A phenylalanine stands out on one helix of this target, a Rap1a immunity protein domain-containing protein from Enterobacteriaceae, with a glutamate beside it and arginine-bearing loops nearby. The binder is a 122-residue nanobody. None of these binders has been made or tested, so all structures and binding effects here are computed predictions.

Target: MSADRFAKAWLSKTNERERIKANMYLLGVVDASEGTAWCKGRPFLPNTLHEFLYSRFANLSKQQGDERASKIIIDGMKELRPCKKESDK

Starting nanobody: QVQLVETGGGLVQAGGSLRLSCAASGNISAFNSLGWYRQAPGKQRELVAAIFLSGSIYYADSVQGRFTISRDNAKNAVYLQMNSLTPEDTAVYFCNANWRRGGPSSGKYNYWGQGTQVTVSS

The two are predicted to dock like this:
């Protein structure tokens, strides 16, 4: 889905159903990209992922709004949990 | 416009300590996050520690228990106390600040310092 559509749902203050759907999308992207784009470590605290990614979706440029939400999520995960052997690849 | 200036980097022996400081200039009345990133040659930049607007603090797994991030609101400054340093901590360390909402200046919401080198010898 587009980053703009994801942000509207995920940051919604009034629509819990849309927040839940957006959160399931986020978790699906994170799960599917583990080991290829970013690497597993100790479990995240419940709020860490939300806090880290929140500002990225709260500050979308018009250009970023048309990008895939999954790209922005994965780019953030690379900064949060880079693979130890990233430089070897 | 905002400028971030890092100080406190240098050369230190393994097991030693350093304290990094980041002073902000310009109008930074509200950050969404304040933090430290690092990048070693040939590696991807990684988040080391962050303070979020909520008051929550994040540390990377590799530094948990050894590094402490703090903030001085009166001085508009962020600090990183680095203890028990190892050669794997060798990197350029960057101060980062971003806004919860981007300003009207072309979506500029994310600011970086020029970086300070930390080198840990064995």

Numbering is sequential along each chain, not an antibody scheme. Every swap is in the binder, and each mutant is built on and compared with the incumbent, the best design so far. Swaps are kept only when the mutant takes over that role.

We begin in CDR3, with asparagine in place of both Gly102 and Tyr109. Per the model, the pair probably impairs recognition of the target. In the incumbent, the Gly102 backbone hydrogen-bonds to target Asn59 and the Tyr109 ring rests against the same residue. The mutant has no reliable pose, so lost glycine flexibility and lost aromatic surface are both only possible causes.

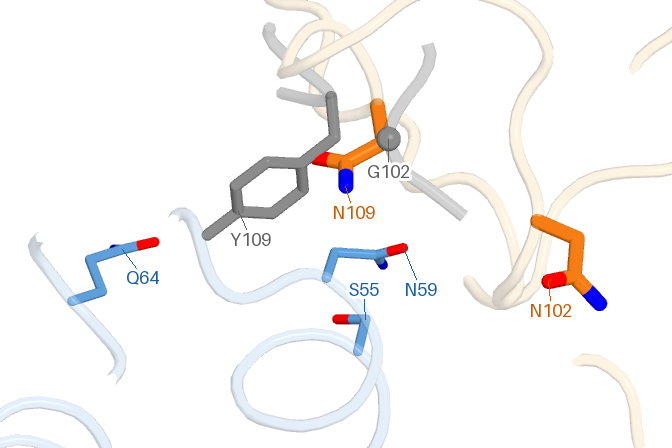
Asparagine at binder positions 102 and 109 near target Ser55, Asn59 and Gln64, with old side chains gray, new ones orange and target residues blue. These views use one predicted model apiece and draw its polar contacts as dashes; the text goes by what most predictions agree on, which may be fewer bonds.

With tryptophan in place of Phe52 and methionine in place of Arg100, the predicted verdict is strongly detrimental. The binder's Phe52, in CDR2, lies against target Glu51 and Phe52, while Arg100 packs and hydrogen-bonds with target Tyr54. Tryptophan is bulkier and methionine lacks arginine's hydrogen-bond donors, but the model cannot place this mutant confidently, and the effects cannot be separated.

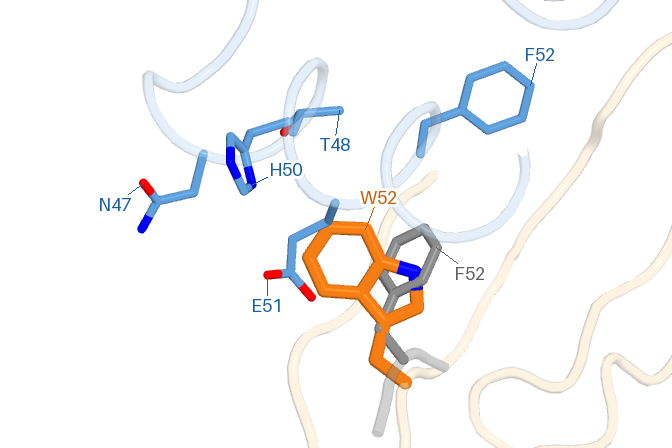
Tryptophan in place of Phe52, laid onto the incumbent's pose, near target Thr48, Glu51 and Phe52.

Tyrosine in place of Arg101 in CDR3 is likely detrimental to binding. The arginine only grazes target Asn59, and the tyrosine mutant has no dependable pose, so the contacts do not explain the loss.

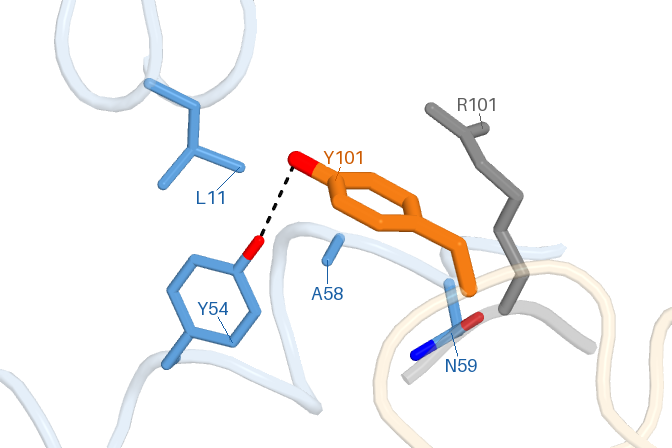
Tyrosine in place of Arg101 near target Tyr54, Ala58 and Asn59.

What histidine in place of Phe52 and asparagine in place of Ser54 produce is weaker predicted binding. Both original CDR2 residues meet target Glu51, the ring by packing and the serine by a hydrogen bond. A more polar ring or a longer neighbor could upset that fit, though the mutant's placement is too uncertain to tell.

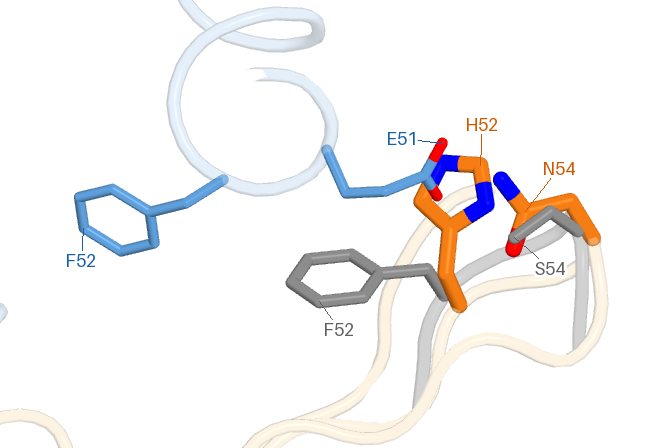
Histidine at binder position 52 and asparagine at 54, laid onto the incumbent's pose, beside target Glu51 and Phe52.

If tryptophan goes in place of Phe52 and proline in place of Arg101, the binder is expected to bind far worse. No convincing pose emerges. The larger ring may not fit against target Glu51 and Phe52, and proline may restrict the CDR3 backbone near target Asn59.

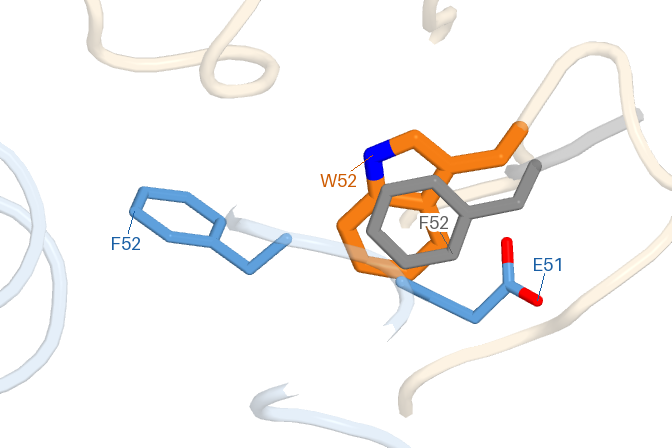
Tryptophan in place of Phe52 beside target Glu51 and Phe52.

The predicted effect of phenylalanine in place of Tyr58 (CDR2) and arginine in place of Asn98 (CDR3) is strongly positive, and this becomes the incumbent. Tyr58 lies on target Thr48 and Leu80; without the hydroxyl, the ring also reaches Phe44 and Arg81, plausibly settling better into a largely nonpolar patch. Asn98 hardly meets target Ser55, and Arg98 lands near target Arg56, an unpromising pairing of like charges.

Elsewhere, the binder's Phe52 adds packing on target Thr48, while Ser54 and Trp99 gain backbone hydrogen bonds to target Glu51 and Ser55. Some contacts go, including the framework Leu47 backbone bond to target Glu79. The contacts point toward Phe58, but the gain belongs to the pair.

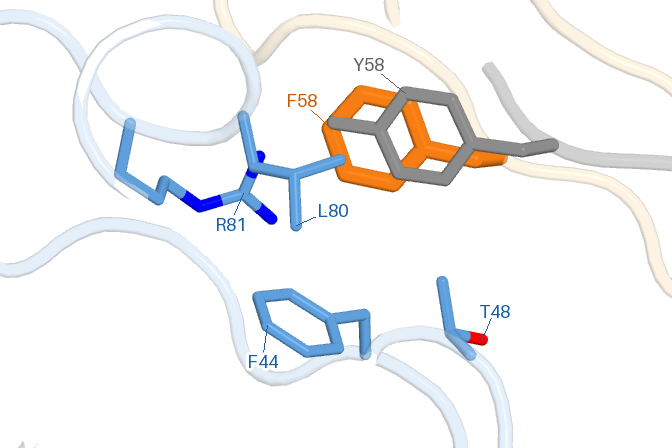
Phenylalanine in place of Tyr58 among target Phe44, Thr48, Leu80 and Arg81.

Asparagine in place of Ser56 in CDR2 probably leaves recognition intact, so the serine stays. Either side chain hydrogen-bonds to target Glu51. Asparagine adds packing on target Leu45 while the binder's Ser54 loses its backbone bond to Glu51, which looks like an even trade.

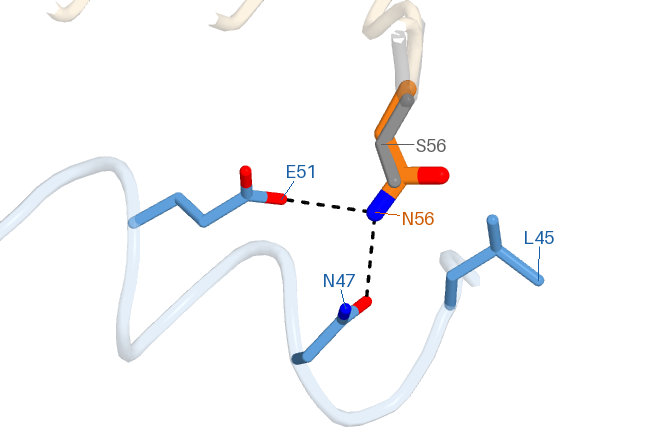
Asparagine in place of Ser56 near target Leu45, Asn47 and Glu51.

For glutamate in place of Phe58, the computed verdict is severely detrimental. Glutamate still touches target Thr48 and Leu80 and makes a salt bridge with Arg81, but it loses Phe44, and the binder's Leu47 comes off target Phe52. The ion pair apparently cannot pay for putting a charge where a nonpolar ring sat.

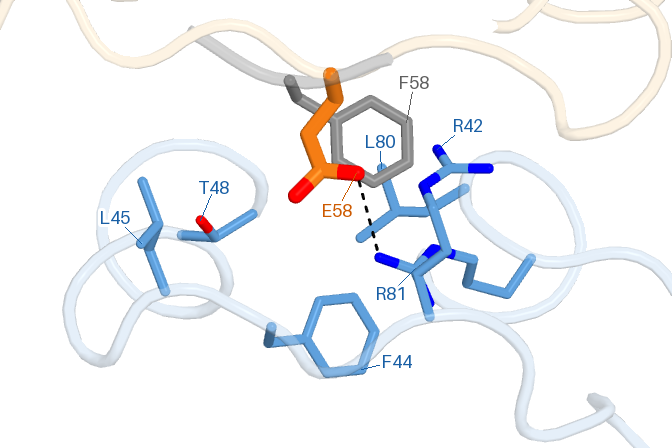
Glutamate in place of Phe58 among target Phe44, Thr48, Leu80 and Arg81.

Tryptophan in place of Phe52 with tyrosine in place of Phe58 is likely very harmful to binding. The incumbent's two rings both press on target Thr48, so enlarging them together may crowd a shared surface. The model finds no trustworthy pose to check that against.

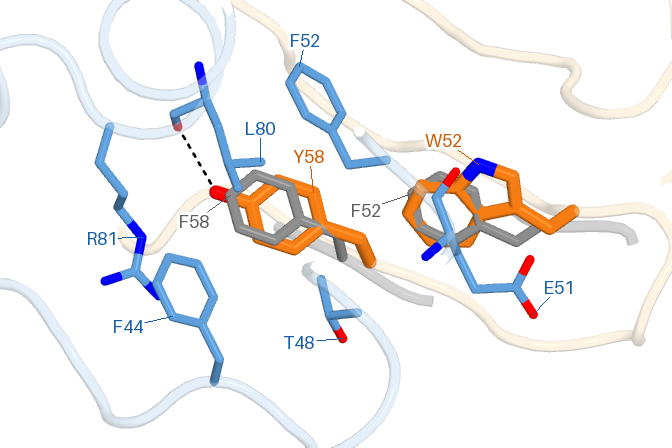
Tryptophan at binder position 52 and tyrosine at 58 near target Phe44, Thr48, Phe52 and Leu80.

Histidine in place of Asn32 and glycine in place of Phe58 give much weaker predicted binding. In the incumbent, CDR1's Asn32 hydrogen-bonds to target Ser55 and the Glu51 backbone. Histidine may not reproduce those bonds, and glycine leaves no side chain to cover the target's Phe44 and Leu80 patch. The mutant's position remains unresolved.

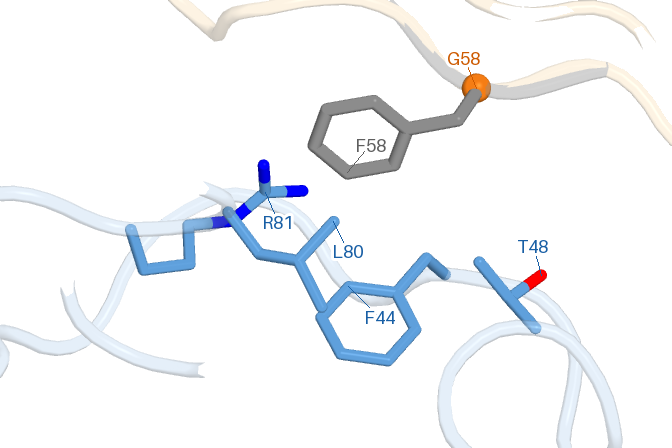
Glycine in place of Phe58, laid onto the incumbent's pose, near target Phe44, Thr48, Leu80 and Arg81.

Put tyrosine in place of Phe52, and the binder is predicted to bind far worse. The ring keeps target Glu51 and Phe52 but loses Thr48. The binder's Asn32 and Ser54 each drop a bond to Glu51, and Phe58 leaves target Phe44, while the framework gains contacts with target Glu79 and Pro82. A single hydroxyl seems enough to shift how the binder sits.

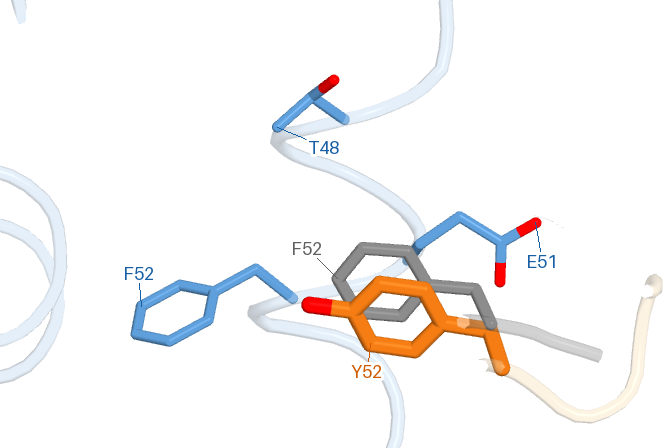
Tyrosine in place of Phe52 beside target Thr48, Glu51 and Phe52.

The modelled effect of glutamate in place of Leu53 (CDR2) and phenylalanine in place of Tyr109 is negative. Leu53 only brushes target Glu51, and glutamate makes no lasting contact, perhaps through charge repulsion. Tyr109 spans target Ser55, Arg56 and Asn59, whereas phenylalanine keeps only Asn59. The binder's Trp99 and Arg100 also lose hydrogen bonds to target Ser55 and Tyr54. Either swap could be responsible.

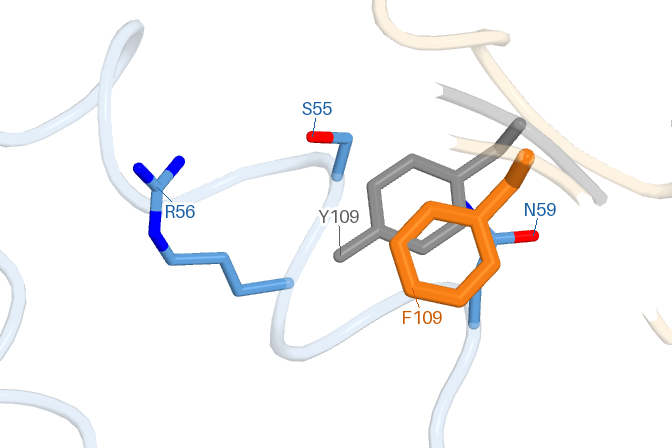
Phenylalanine in place of Tyr109 near target Ser55, Arg56 and Asn59.

According to the model, tyrosine in place of Arg101 plus histidine in place of Gly102 probably impairs recognition. In this incumbent, Arg101 hydrogen-bonds to the target Ala58 backbone and Gly102 uses its own backbone to bond to Asn59. Both new rings merely skim those residues, and Arg100 loses its bond to target Tyr54. This stretch of CDR3 seems to gain more from hydrogen bonds than from aromatic bulk.

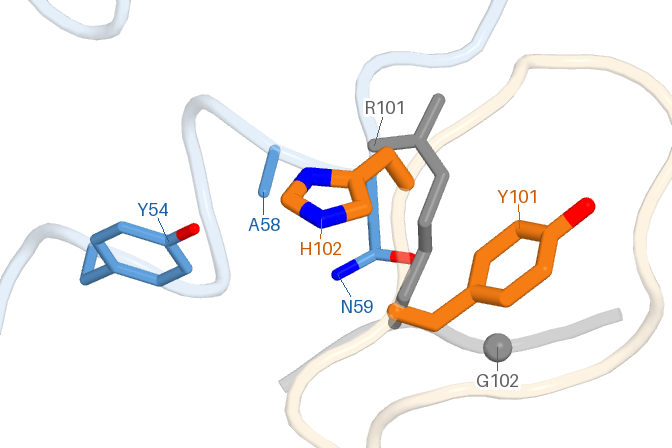
Tyrosine at binder position 101 and histidine at 102 near target Tyr54, Ala58 and Asn59.

The predicted verdict on serine in place of Phe52 is heavily detrimental, and no credible pose remains. Serine is presumably too small and polar to cover target Thr48, Glu51 and Phe52. Together with the tyrosine result, this suggests the position needs a close nonpolar fit.

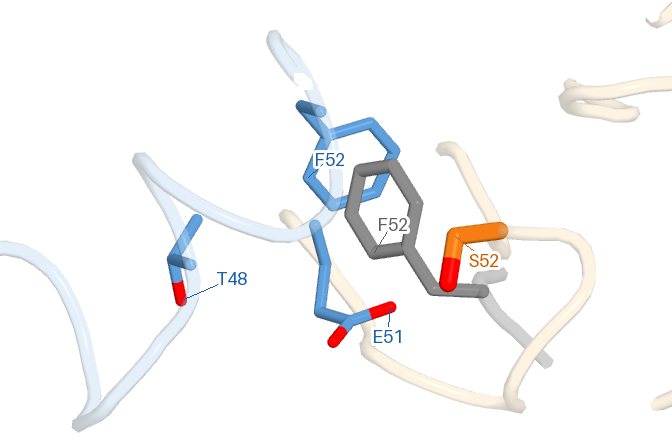
Serine in place of Phe52 near target Thr48, Glu51 and Phe52.

Serine in place of Phe58 with proline in place of Arg101 is likely to damage binding badly. The swaps remove the ring lying on target Phe44 and Leu80 and the arginine that bonds to the target Ala58 backbone. The model cannot settle on a pose, and blame cannot be divided.

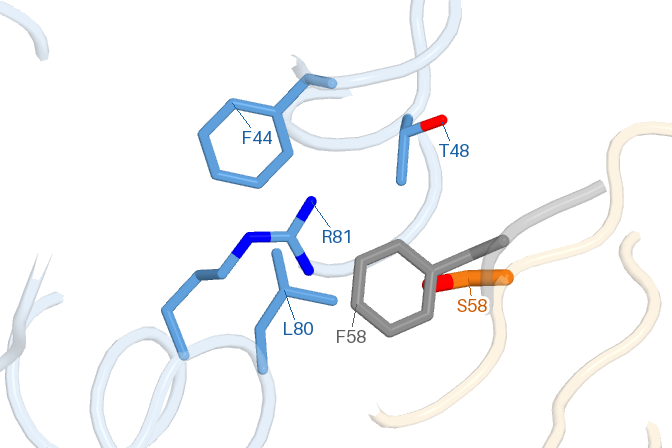
Serine in place of Phe58 near target Phe44, Thr48, Leu80 and Arg81.

Glutamine in place of Arg98 and lysine in place of Arg100 produce essentially unaltered predicted binding, so both arginines stay. Glutamine removes the like-charge pairing with target Arg56, and the binder's Tyr109 now hydrogen-bonds to that residue. Lysine gives up Arg100's bonds to target Tyr54 and Asn59, keeping only light contact. Gains and losses may cancel, but neither arginine looks indispensable.

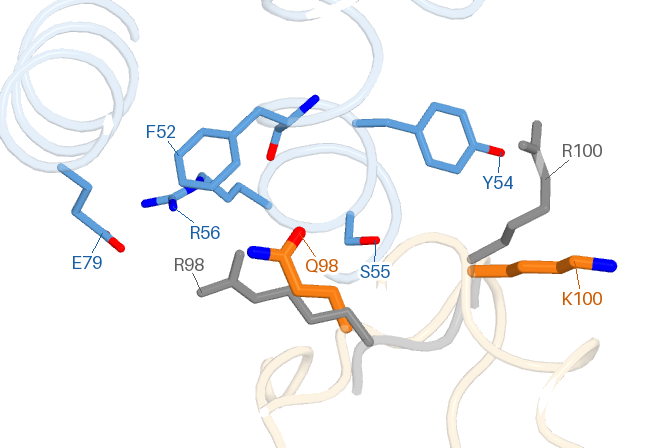
Glutamine at binder position 98 and lysine at 100 near target Tyr54, Ser55 and Arg56.

With leucine in place of Trp99 in CDR3, the binder is expected to bind better, and this mutant becomes the incumbent. Both residues hydrogen-bond to target Ser55 through the backbone, and the one new contact is the binder's Asn32 packing on target Tyr54. A smaller side chain may let the loops settle, but the contacts explain little of the gain.

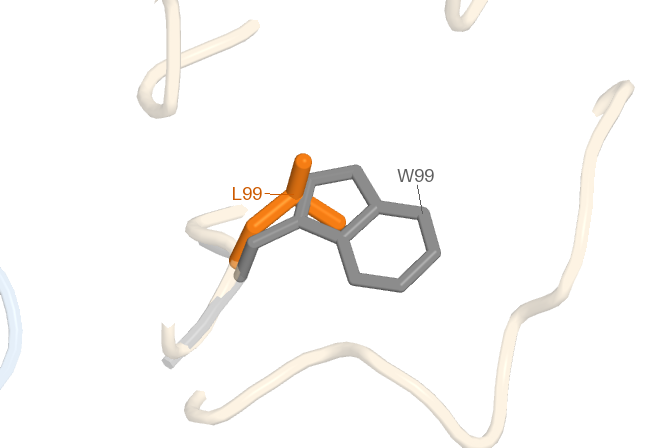
Leucine in place of Trp99, with no target residue close enough to be drawn.

The computed effect of tyrosine in place of Phe58 and leucine in place of Arg98 is sharply negative. Tyrosine hydrogen-bonds to target Arg81 and keeps Leu80, but loses Phe44 and Thr48. Arg98, though close to target Arg56, forms a salt bridge with Glu79 in this incumbent; leucine trades that for packing on Ser55. Either loss could matter, although the earlier glutamine mutant's tolerance makes position 58 the likelier suspect.

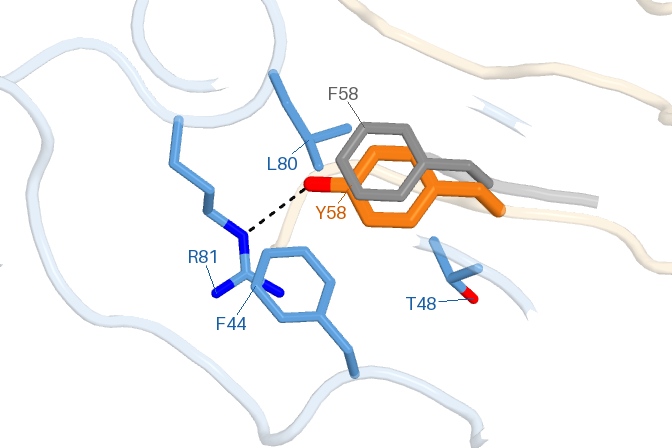
Tyrosine in place of Phe58 among target Phe44, Thr48, Leu80 and Arg81.

Tryptophan in place of Phe52 and tyrosine in place of Phe58, now alongside Leu99, probably impair recognition severely. Tryptophan retains only target Glu51, and tyrosine just grazes Thr48. The framework's Asp61 also switches its salt bridge from target Arg81 to Arg42. The larger rings cover less of the target, suggesting that they no longer seat properly.

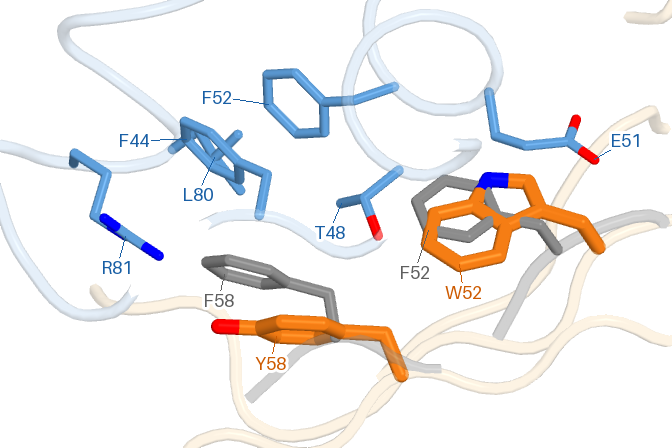
Tryptophan at binder position 52 and tyrosine at 58 near target Thr48, Glu51, Phe52 and Leu80.

The best design overall carries phenylalanine in place of Tyr58, arginine in place of Asn98 and leucine in place of Trp99. It is predicted to bind far better than the starting nanobody, with moderate confidence in the modelled interface.

Final nanobody: QVQLVETGGGLVQAGGSLRLSCAASGNISAFNSLGWYRQAPGKQRELVAAIFLSGSIFYADSVQGRFTISRDNAKNAVYLQMNSLTPEDTAVYFCNARLRRGGPSSGKYNYWGQGTQVTVSS

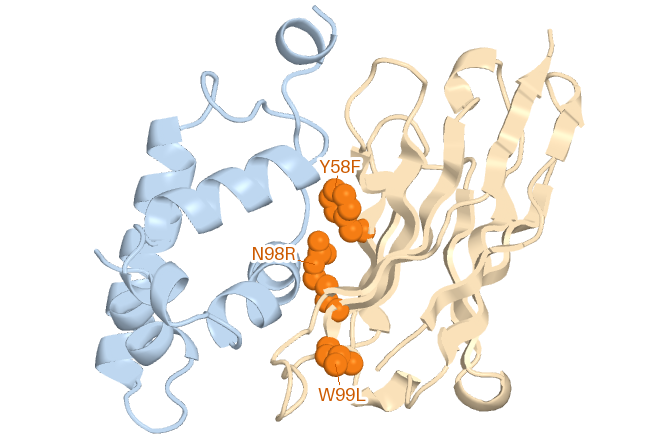
The whole final complex, with the target pale blue, the binder pale orange and side chains that differ from the start as orange spheres.

What the predictions favor against this target is, above all, phenylalanine at binder positions 52 and 58. The first covers target Thr48, Glu51 and Phe52, and the second covers target Phe44, Thr48, Leu80 and Arg81. Around them, small polar side chains at binder positions 32, 54 and 56 supply hydrogen bonds to target Glu51. The framework contributes too, with Leu47 on target Phe52, Tyr37 bonding to target Glu79 and Asp61 pairing with target Arg81.

In CDR3, the predictions favor leucine over tryptophan at 99 and support keeping Arg101, Gly102 and Tyr109 along the target's Ser55 to Asn59 stretch, though the last two are only tested in combination. Positions 98 and 100 tolerate glutamine and lysine together. Avoid an aromatic ring at 101, and avoid making either key phenylalanine larger, smaller or more polar: even a new salt bridge or hydrogen bond from position 58 comes with much weaker predicted binding.